The surface we are looking at is made of helices, where leucine, phenylalanine and methionine sit among charged side chains, together with neighbouring loops and a very acidic C-terminal tail. It belongs to a DNA-binding ferritin-like protein from Bacilli, which protects against oxidative damage.

Here is the target: MSELTIDEQYAAELKQSDIDHHVPTAGAMTNHILSNLMVAYVKLTQVKWYVKGPQSLALRTAYQRLLDQNVRQFAELGELLLDENQKPSSTTAELTKYSMLEENGAFKYQSADELVAATIKDFDTENLFVDRAIKLAEKETRPALAAWLVAYRGSNNRNIRELQAYLGNDARTGLEEEDEDDND

And here is the nanobody we start from: EVQLVESGGGVVQPGGSLRLSCAASGFIYRYHILYWYRQAAGIERELIAYILGSWWMQYVDSVKGRFTISRDNSENTMYLQMNSLRAEDTGLYYCARRRLGPGPSFGDEDFIEHWGQGTLVTVSS

Computed backbone of the complex, before any changes:
């Protein structure tokens, strides 16, 4: 029996990935979350590097904590996808392709408040992906994936509240009210 | 079954404005992606904008800066504000929706779960 070459194996993976985008699965939805984590690393780094103003040192410290958390979360989620017999995206091209977070080099010139607000919006947007992935993981009977995603959801909410407090706001100020959960 | 009903179409001169509405017969939740498509005569229907949540909006280049998509989940309604209208904006405008799910392109029509019937926009002098 001949084995496929590495190029043939990768081509088959890409073909299957294209097919899978027509079928909502927990793995595919979680791969968007993994991809967003990679892009978020770069976006958080941009804020840390370029933020200016009287609170810049405090913001650099806060964003370093967010970066450290991000690196851990990316690594954990990648391993978890492998544990679930999925194939996480593993090139920058793939991760960029599946990320839904907006990048722009010009954003570095925004004010500290604008940069923080954009970070809040990114976490809130990520939670839409997380909520869908949780529902799919529960439907597919993947309790380990669901549990990690639930904890990640809480981590994102904590980050939102803390950054909102920097802006002088309550946790949900200026954000879409969360759905009354169809909590069954 | 959820029904989507567009309104606000009409005839307008170049440079004018229109506001389209899309009312859903059921609840709109945060996890719904809401879309505007348009179809000019003899052309395939094209995605023009979509919104995820309240602030994540994407537009095709030809409408950027002129059109604004928005949603009001408490009213089960989505909107398209169209400014600086041009003759090439003439067409049948559809709202559409799906639940957030996987895929590198959220504008792929194969994933749309519900379509409206369309509202006609005519830009002519």
């Amino acid at each position: 029996m001949s084995e496929l070459t590495i190029d043939e194996q990768y081509a088959a993976e890409l073909k299957q990935s294209d097919i899978d985008h027509h079928v909502p699965t927990a793995g595919a939805m979680t791969n968007h979350i993994l991809s967003n984590l990679m892009v978020a690393y770069v976006k958080l780094t941009q804020v840390k590097w370029y933020v200016k103003g009287p609170q810049s040192l405090a913001l650099r410290t806060a964003y370093q904590r967010l970066l450290d958390q991000n690196v851990r979360q990316f690594a954990e989620l990648g391993e978890l996808l492998l544990d679930e017999n999925q194939k996480p995206s593993s090139t920058t091209a793939e991760l960029t392709k599946y990320s839904m977070l907006e990048e722009n080099g010009a954003f570095k010139y925004q004010s500290a408040d604008e940069l923080v607000a954009a970070t809040i919006k990114d976490f809130d947007t990520e939670n839409l992906f997380v909520d869908r992935a949780i529902k799919l993981a529960e439907k597919e009977t993947r309790p380990a994936l669901a549990a990690w995603l639930v904890a990640y959801r809480g981590s994102n909410n904590r980050n939102i509240r803390e950054l909102q407090a920097y802006l002088g706001n309550d946790a949900r100020t200026g954000l879409e009210e969360e759905d009354e959960d169809d909590n069954d | 079954e959820v029904q989507l009903v567009e309104s606000g179409g009409g005839v307008v001169q170049p440079g004018g404005s229109l506001r389209l509405s899309c009312a859903a017969s059921g609840f709109i939740y945060r996890y719904h992606i809401l879309y505007w498509y348009r179809q000019a005569a003899g052309i395939e229907r094209e995605l023009i904008a979509y919104i995820l949540g309240s602030w994540w909006m994407q537009y095709v280049d030809s409408v950027k800066g002129r059109f604004t998509i928005s949603r009001d989940n408490s009213e089960n309604t989505m909107y398209l504000q169209m400014n600086s209208l041009r003759a090439e904006d003439t067409g049948l405008y559809y709202c559409a929706r799906r639940r957030l799910g996987p895929g590198p392109s959220f504008g792929d029509e194969d994933f749309i779960e519900h379509w409206g019937q369309g509202t006609l926009v005519t830009v002519s002098s």

Residues are numbered sequentially along each chain, not by an antibody scheme. Nobody has measured binding here; every structure and outcome is a computed prediction. We compare each variant with the working design, the best one up to that point.

We begin in the binder's CDR2 with tyrosine 50 to threonine, and predicted affinity increases. Neither side chain keeps a steady hold on the target, so direct contacts don't explain the gain. Nearby, the binder's Trp56 gains a hydrogen bond to the backbone of target Met100 and leaves Glu102, while binder Trp55 picks up target Gly174. Thr50 goes into the working design.

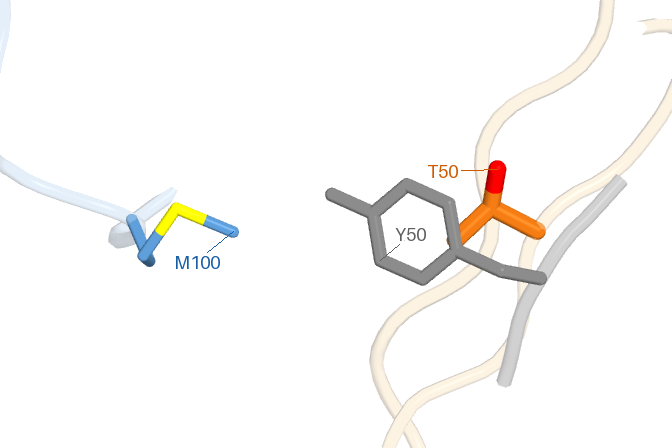
Tyrosine 50 to threonine beside target Met100, with the old side chain in gray, the new one in orange and the target in blue. Each close-up shows one of several predicted models, with close polar atoms joined by dashes; the text goes by what most predictions agree on, which may be fewer bonds.

In CDR1, arginine 30 to histidine makes the nanobody far less likely to bind, by the model. The arginine forms salt bridges with target Asp124 and Glu176 and lies against Leu128 and the tail. Histidine is shorter and mostly neutral, so it probably cannot replace those bridges, and the variant cannot be placed reliably on the target. We keep Arg30.

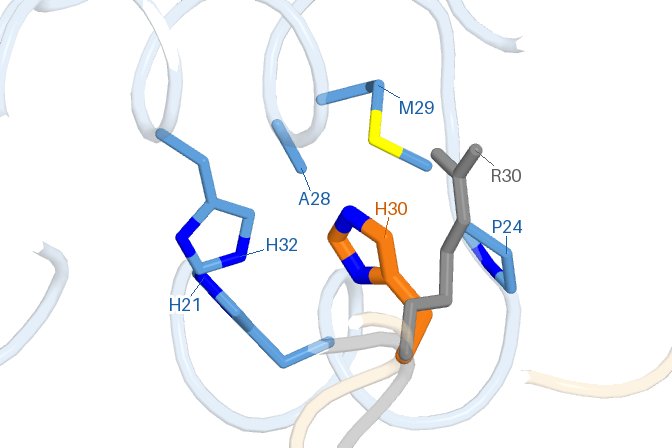
Arginine 30 to histidine, with the old binder laid onto the new pose near target His21, Pro24, Met29 and His32.

Next door, we take tyrosine 29 to serine, and predicted affinity rises. The tyrosine rests on target Asp179, whereas serine only grazes Asp179 and Asp182. The binder's Arg30 lets go of Asp179, but its Tyr31 gains contact with target Leu128 and a hydrogen bond to Asp131. Perhaps removing the ring lets CDR1 settle against the helix. Ser29 is carried forward.

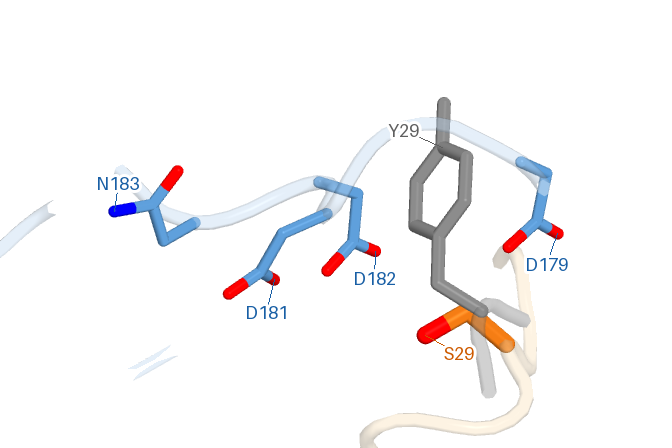
Tyrosine 29 to serine, with target Asp179, Asp181, Asp182 and Asn183.

Back in CDR2, tryptophan 56 to tyrosine leaves predicted affinity about the same. Both rings lie against target Met100, although tyrosine lacks the hydrogen bond to its backbone. An aromatic face may be enough in this setting. With no clear gain, Trp56 stays.

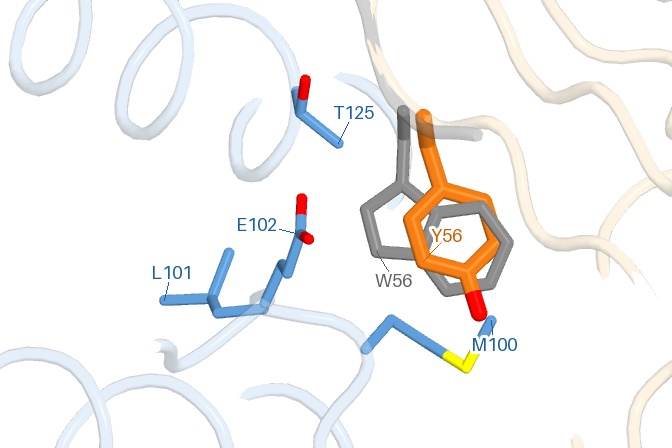
Tryptophan 56 to tyrosine, with target Met100, Leu101, Glu102 and Thr125.

In the same loop, leucine 52 to arginine decreases predicted affinity sharply. Leucine sits on target Leu128 and Phe129, a hydrophobic patch of helix. Arginine leaves both for target Met100, which the binder's Trp56 no longer touches. A charged group seems a poor match for this patch, and we keep the leucine.

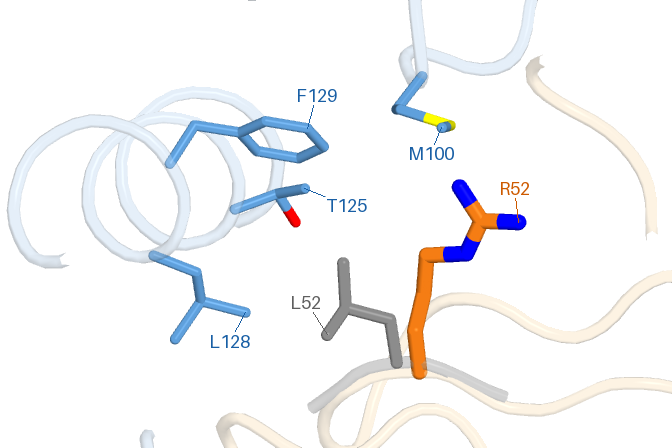
Leucine 52 to arginine, with target Met100, Thr125, Leu128 and Phe129.

Now to the binder's CDR3, where leucine 100 to phenylalanine makes binding less likely, by the model. Either residue touches target Met29, Leu128, Phe129 and Arg132, and hydrogen-bonds through its backbone to Arg132. The binder's Leu52, however, loses target Phe129, so the larger ring may disturb the patch they share. Leucine stays here too.

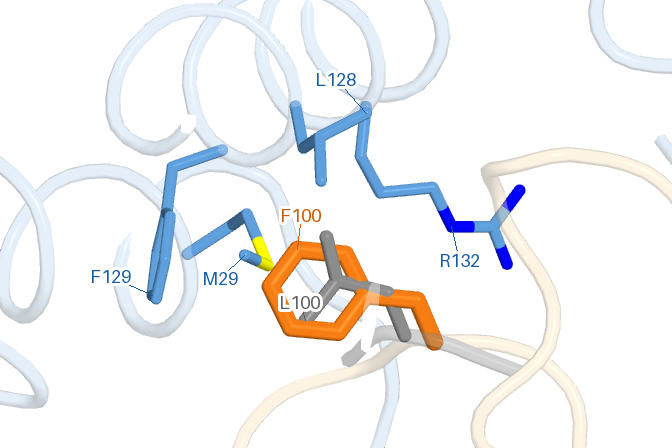
Leucine 100 to phenylalanine, with target Met29, Leu128, Phe129 and Arg132.

We return to CDR2 for leucine 52 to tyrosine, and predicted affinity falls a long way. Tyrosine keeps target Leu128 and Phe129 and adds Met100 and Thr125, so the contacts alone don't account for the loss. Taken with the arginine result, this suggests a site that prefers a compact, nonpolar side chain. The variant is set aside.

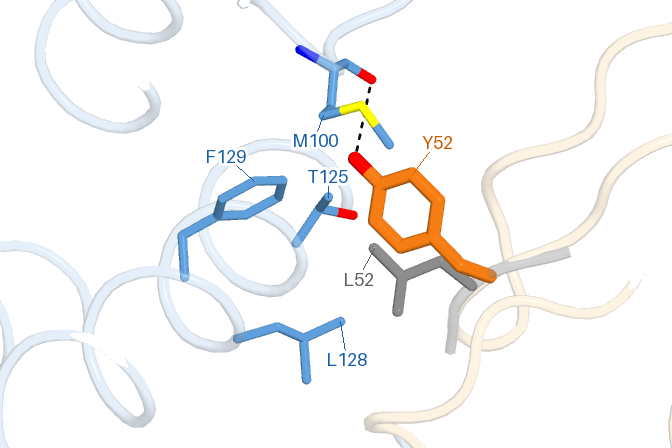
Leucine 52 to tyrosine, with target Met100, Thr125, Leu128 and Phe129.

One residue along, glycine 53 to phenylalanine gives a nanobody that the model finds much less likely to bind. Glycine just brushes target Leu128 and Glu176, and with phenylalanine no convincing complex emerges. There may be no room for a ring, or the loop may need glycine's backbone freedom. Gly53 remains.

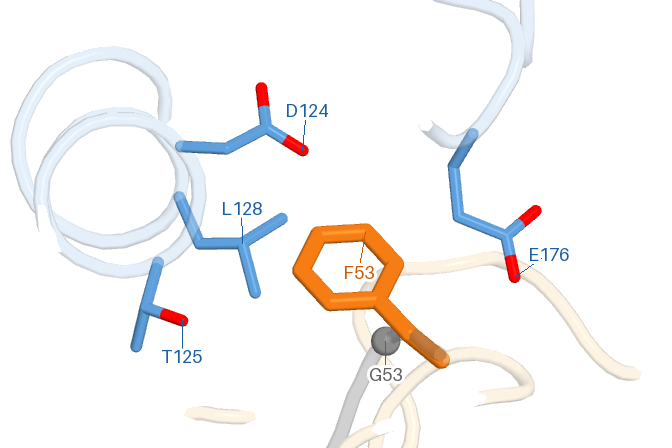
Glycine 53 to phenylalanine, with target Asp124, Thr125, Leu128 and Glu176.

In CDR3, phenylalanine 111 to tyrosine hardly moves predicted affinity. Both rings lean on target His21 and His22, and the new hydroxyl bonds to the His21 backbone. That bond may do little more than replace one to water. We stay with Phe111.

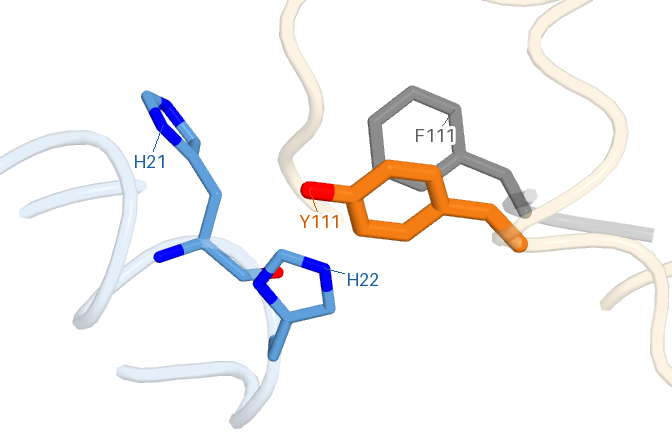
Phenylalanine 111 to tyrosine, with target His21 and His22.

With arginine 99 to histidine, also in CDR3, the modelled likelihood of binding is essentially unchanged. Arginine touches target Asn183 and Arg132, bringing two positive charges together, while histidine only skims Arg132, Asp181 and Asp182. Lost packing and relieved repulsion may cancel. The working design retains Arg99.

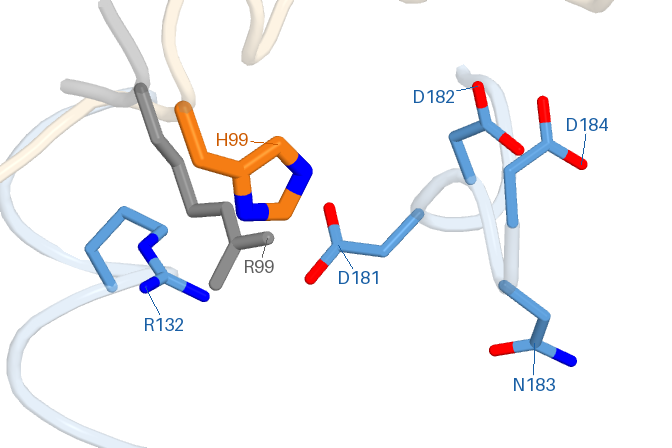
Arginine 99 to histidine, with target Arg132 and Asp181 through Asp184.

Over in CDR1, arginine 30 to tyrosine brings a large decrease in predicted affinity. In the current working design, the arginine pairs with target Asp131 and lies along Leu128 and Glu176. With tyrosine, the binder's placement becomes uncertain, which suggests that bulk cannot stand in for charge. We hold on to the arginine.

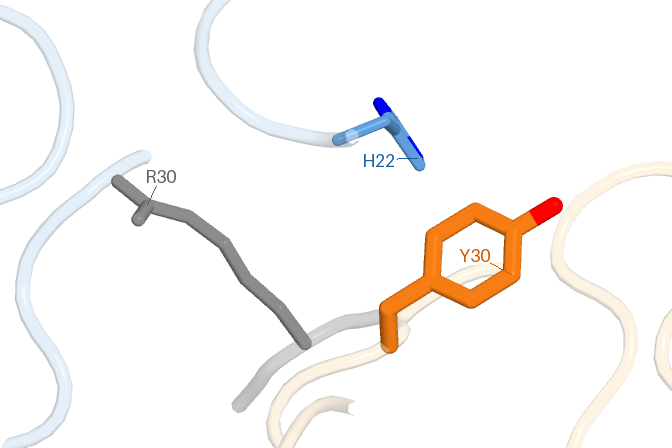
Arginine 30 to tyrosine, with the old binder laid onto the new pose near target His22.

In CDR2 we now take threonine 50 to tyrosine, the starting residue, and predicted affinity increases. Threonine has no lasting contact, but the tyrosine this time reaches target Met100. The binder's Leu52 gains target Thr125, and its Trp56 gains target Leu101 and a hydrogen bond to Asp122, while its Trp55 releases the tail. So each direction of this swap has been favored once. Ser29, present only now, may change how the binder sits, or the predictions may simply vary. Tyr50 is carried forward.

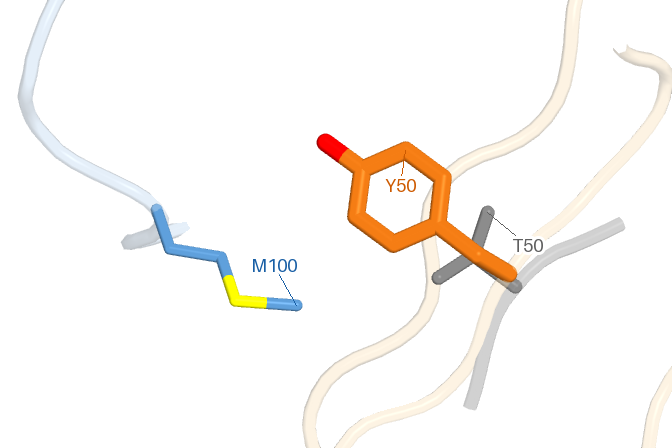
Threonine 50 to tyrosine, with target Met100.

In CDR1, phenylalanine 27 to arginine leaves predicted affinity roughly level. The phenylalanine has no regular partner on the target, and arginine forms salt bridges with Asp179 and Asp182 in the tail. Such pairs may be worth little on a segment that is probably mobile and well hydrated. We keep Phe27.

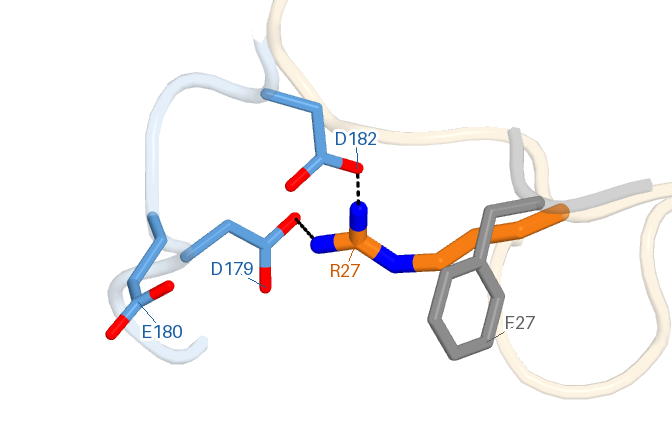
Phenylalanine 27 to arginine, with target Asp179, Glu180 and Asp182.

Staying in this loop, arginine 30 to glutamate makes binding far less likely, by the model. Here the arginine bridges to target Asp124 and hydrogen-bonds to the backbone of Glu176 and Glu177. Glutamate would put a negative charge among those acids, and the variant has no dependable binding arrangement. Like histidine and tyrosine, it lacks the long, positive side chain this site appears to need, so Arg30 stays.

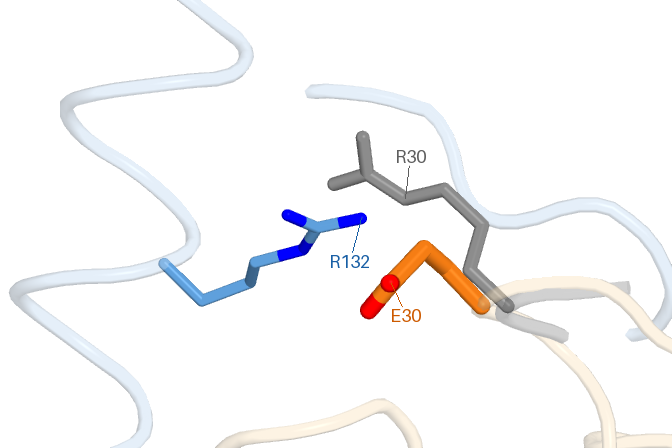
Arginine 30 to glutamate, with the old binder laid onto the new pose near target Arg132.

Beside it, tyrosine 31 to arginine decreases predicted affinity steeply. Tyrosine lies against target Leu128, Asp131, Arg132 and Asp181, with a hydrogen bond to Asp131. Arginine makes a salt bridge to Asp131, but gives up that packing and comes close to the target's positive Lys135. The binder's Trp56 also loses target Asp122. The ring's fit apparently matters more than a new charge pair, and Tyr31 is retained.

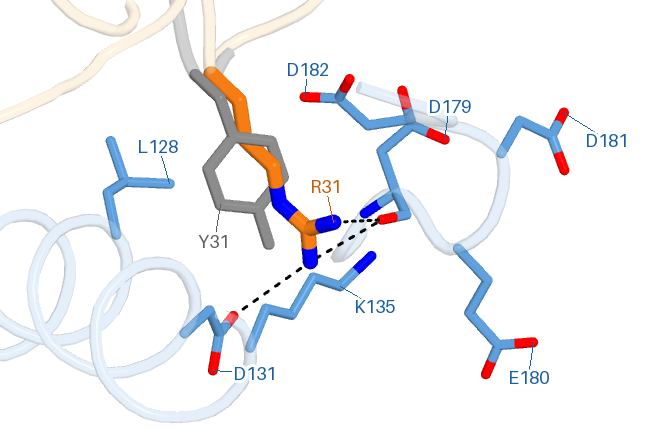
Tyrosine 31 to arginine, with target Leu128, Asp131, Lys135 and Asp179 through Asp182.

In CDR3, aspartate 110 to histidine lowers predicted affinity. Neither residue engages the target steadily, though the binder's Arg99 loses a hydrogen bond to the backbone of target Asp182. The substitution may alter the loop's shape, but the contacts leave the cause open. We keep Asp110.

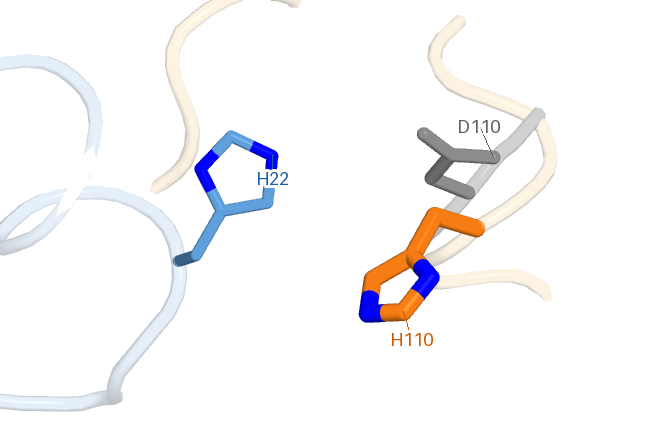
Aspartate 110 to histidine, with target His22.

The best design of the series is therefore the one with Ser29 and the restored Tyr50. It differs from the start only by tyrosine 29 to serine, yet its predicted affinity is far higher, and its interface is modelled with confidence.

Here is its sequence: EVQLVESGGGVVQPGGSLRLSCAASGFISRYHILYWYRQAAGIERELIAYILGSWWMQYVDSVKGRFTISRDNSENTMYLQMNSLRAEDTGLYYCARRRLGPGPSFGDEDFIEHWGQGTLVTVSS

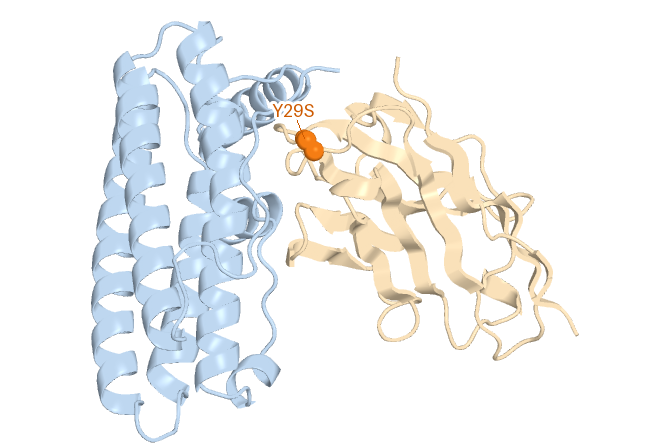
The whole final complex, with the target in pale blue, the binder in pale orange and the side chain from tyrosine 29 to serine as orange spheres.

So what does this target want from a binder? The predictions favor moderately sized hydrophobic side chains over target Leu128 and Phe129, supplied by the binder's Leu52 and Leu100, with glycine at binder position 53. In CDR1 they favor arginine at 30, facing target Asp124 and the acidic tail, tyrosine at 31, against target Asp131 and Arg132, and a small serine over tyrosine at 29. Around target Met100, the best design places the rings of Tyr50, Trp56 and Phe106, although the evidence at 50 is mixed, tyrosine does about as well at 56, and 106 is untested.

The predictions argue against enlarging binder positions 52, 53 or 100, putting charge on the hydrophobic patch, or giving up Arg30, Tyr31 or Asp110. An extra salt bridge to the tail or a hydrogen bond at the rim brings no clear predicted gain, so the fit against the helices comes first.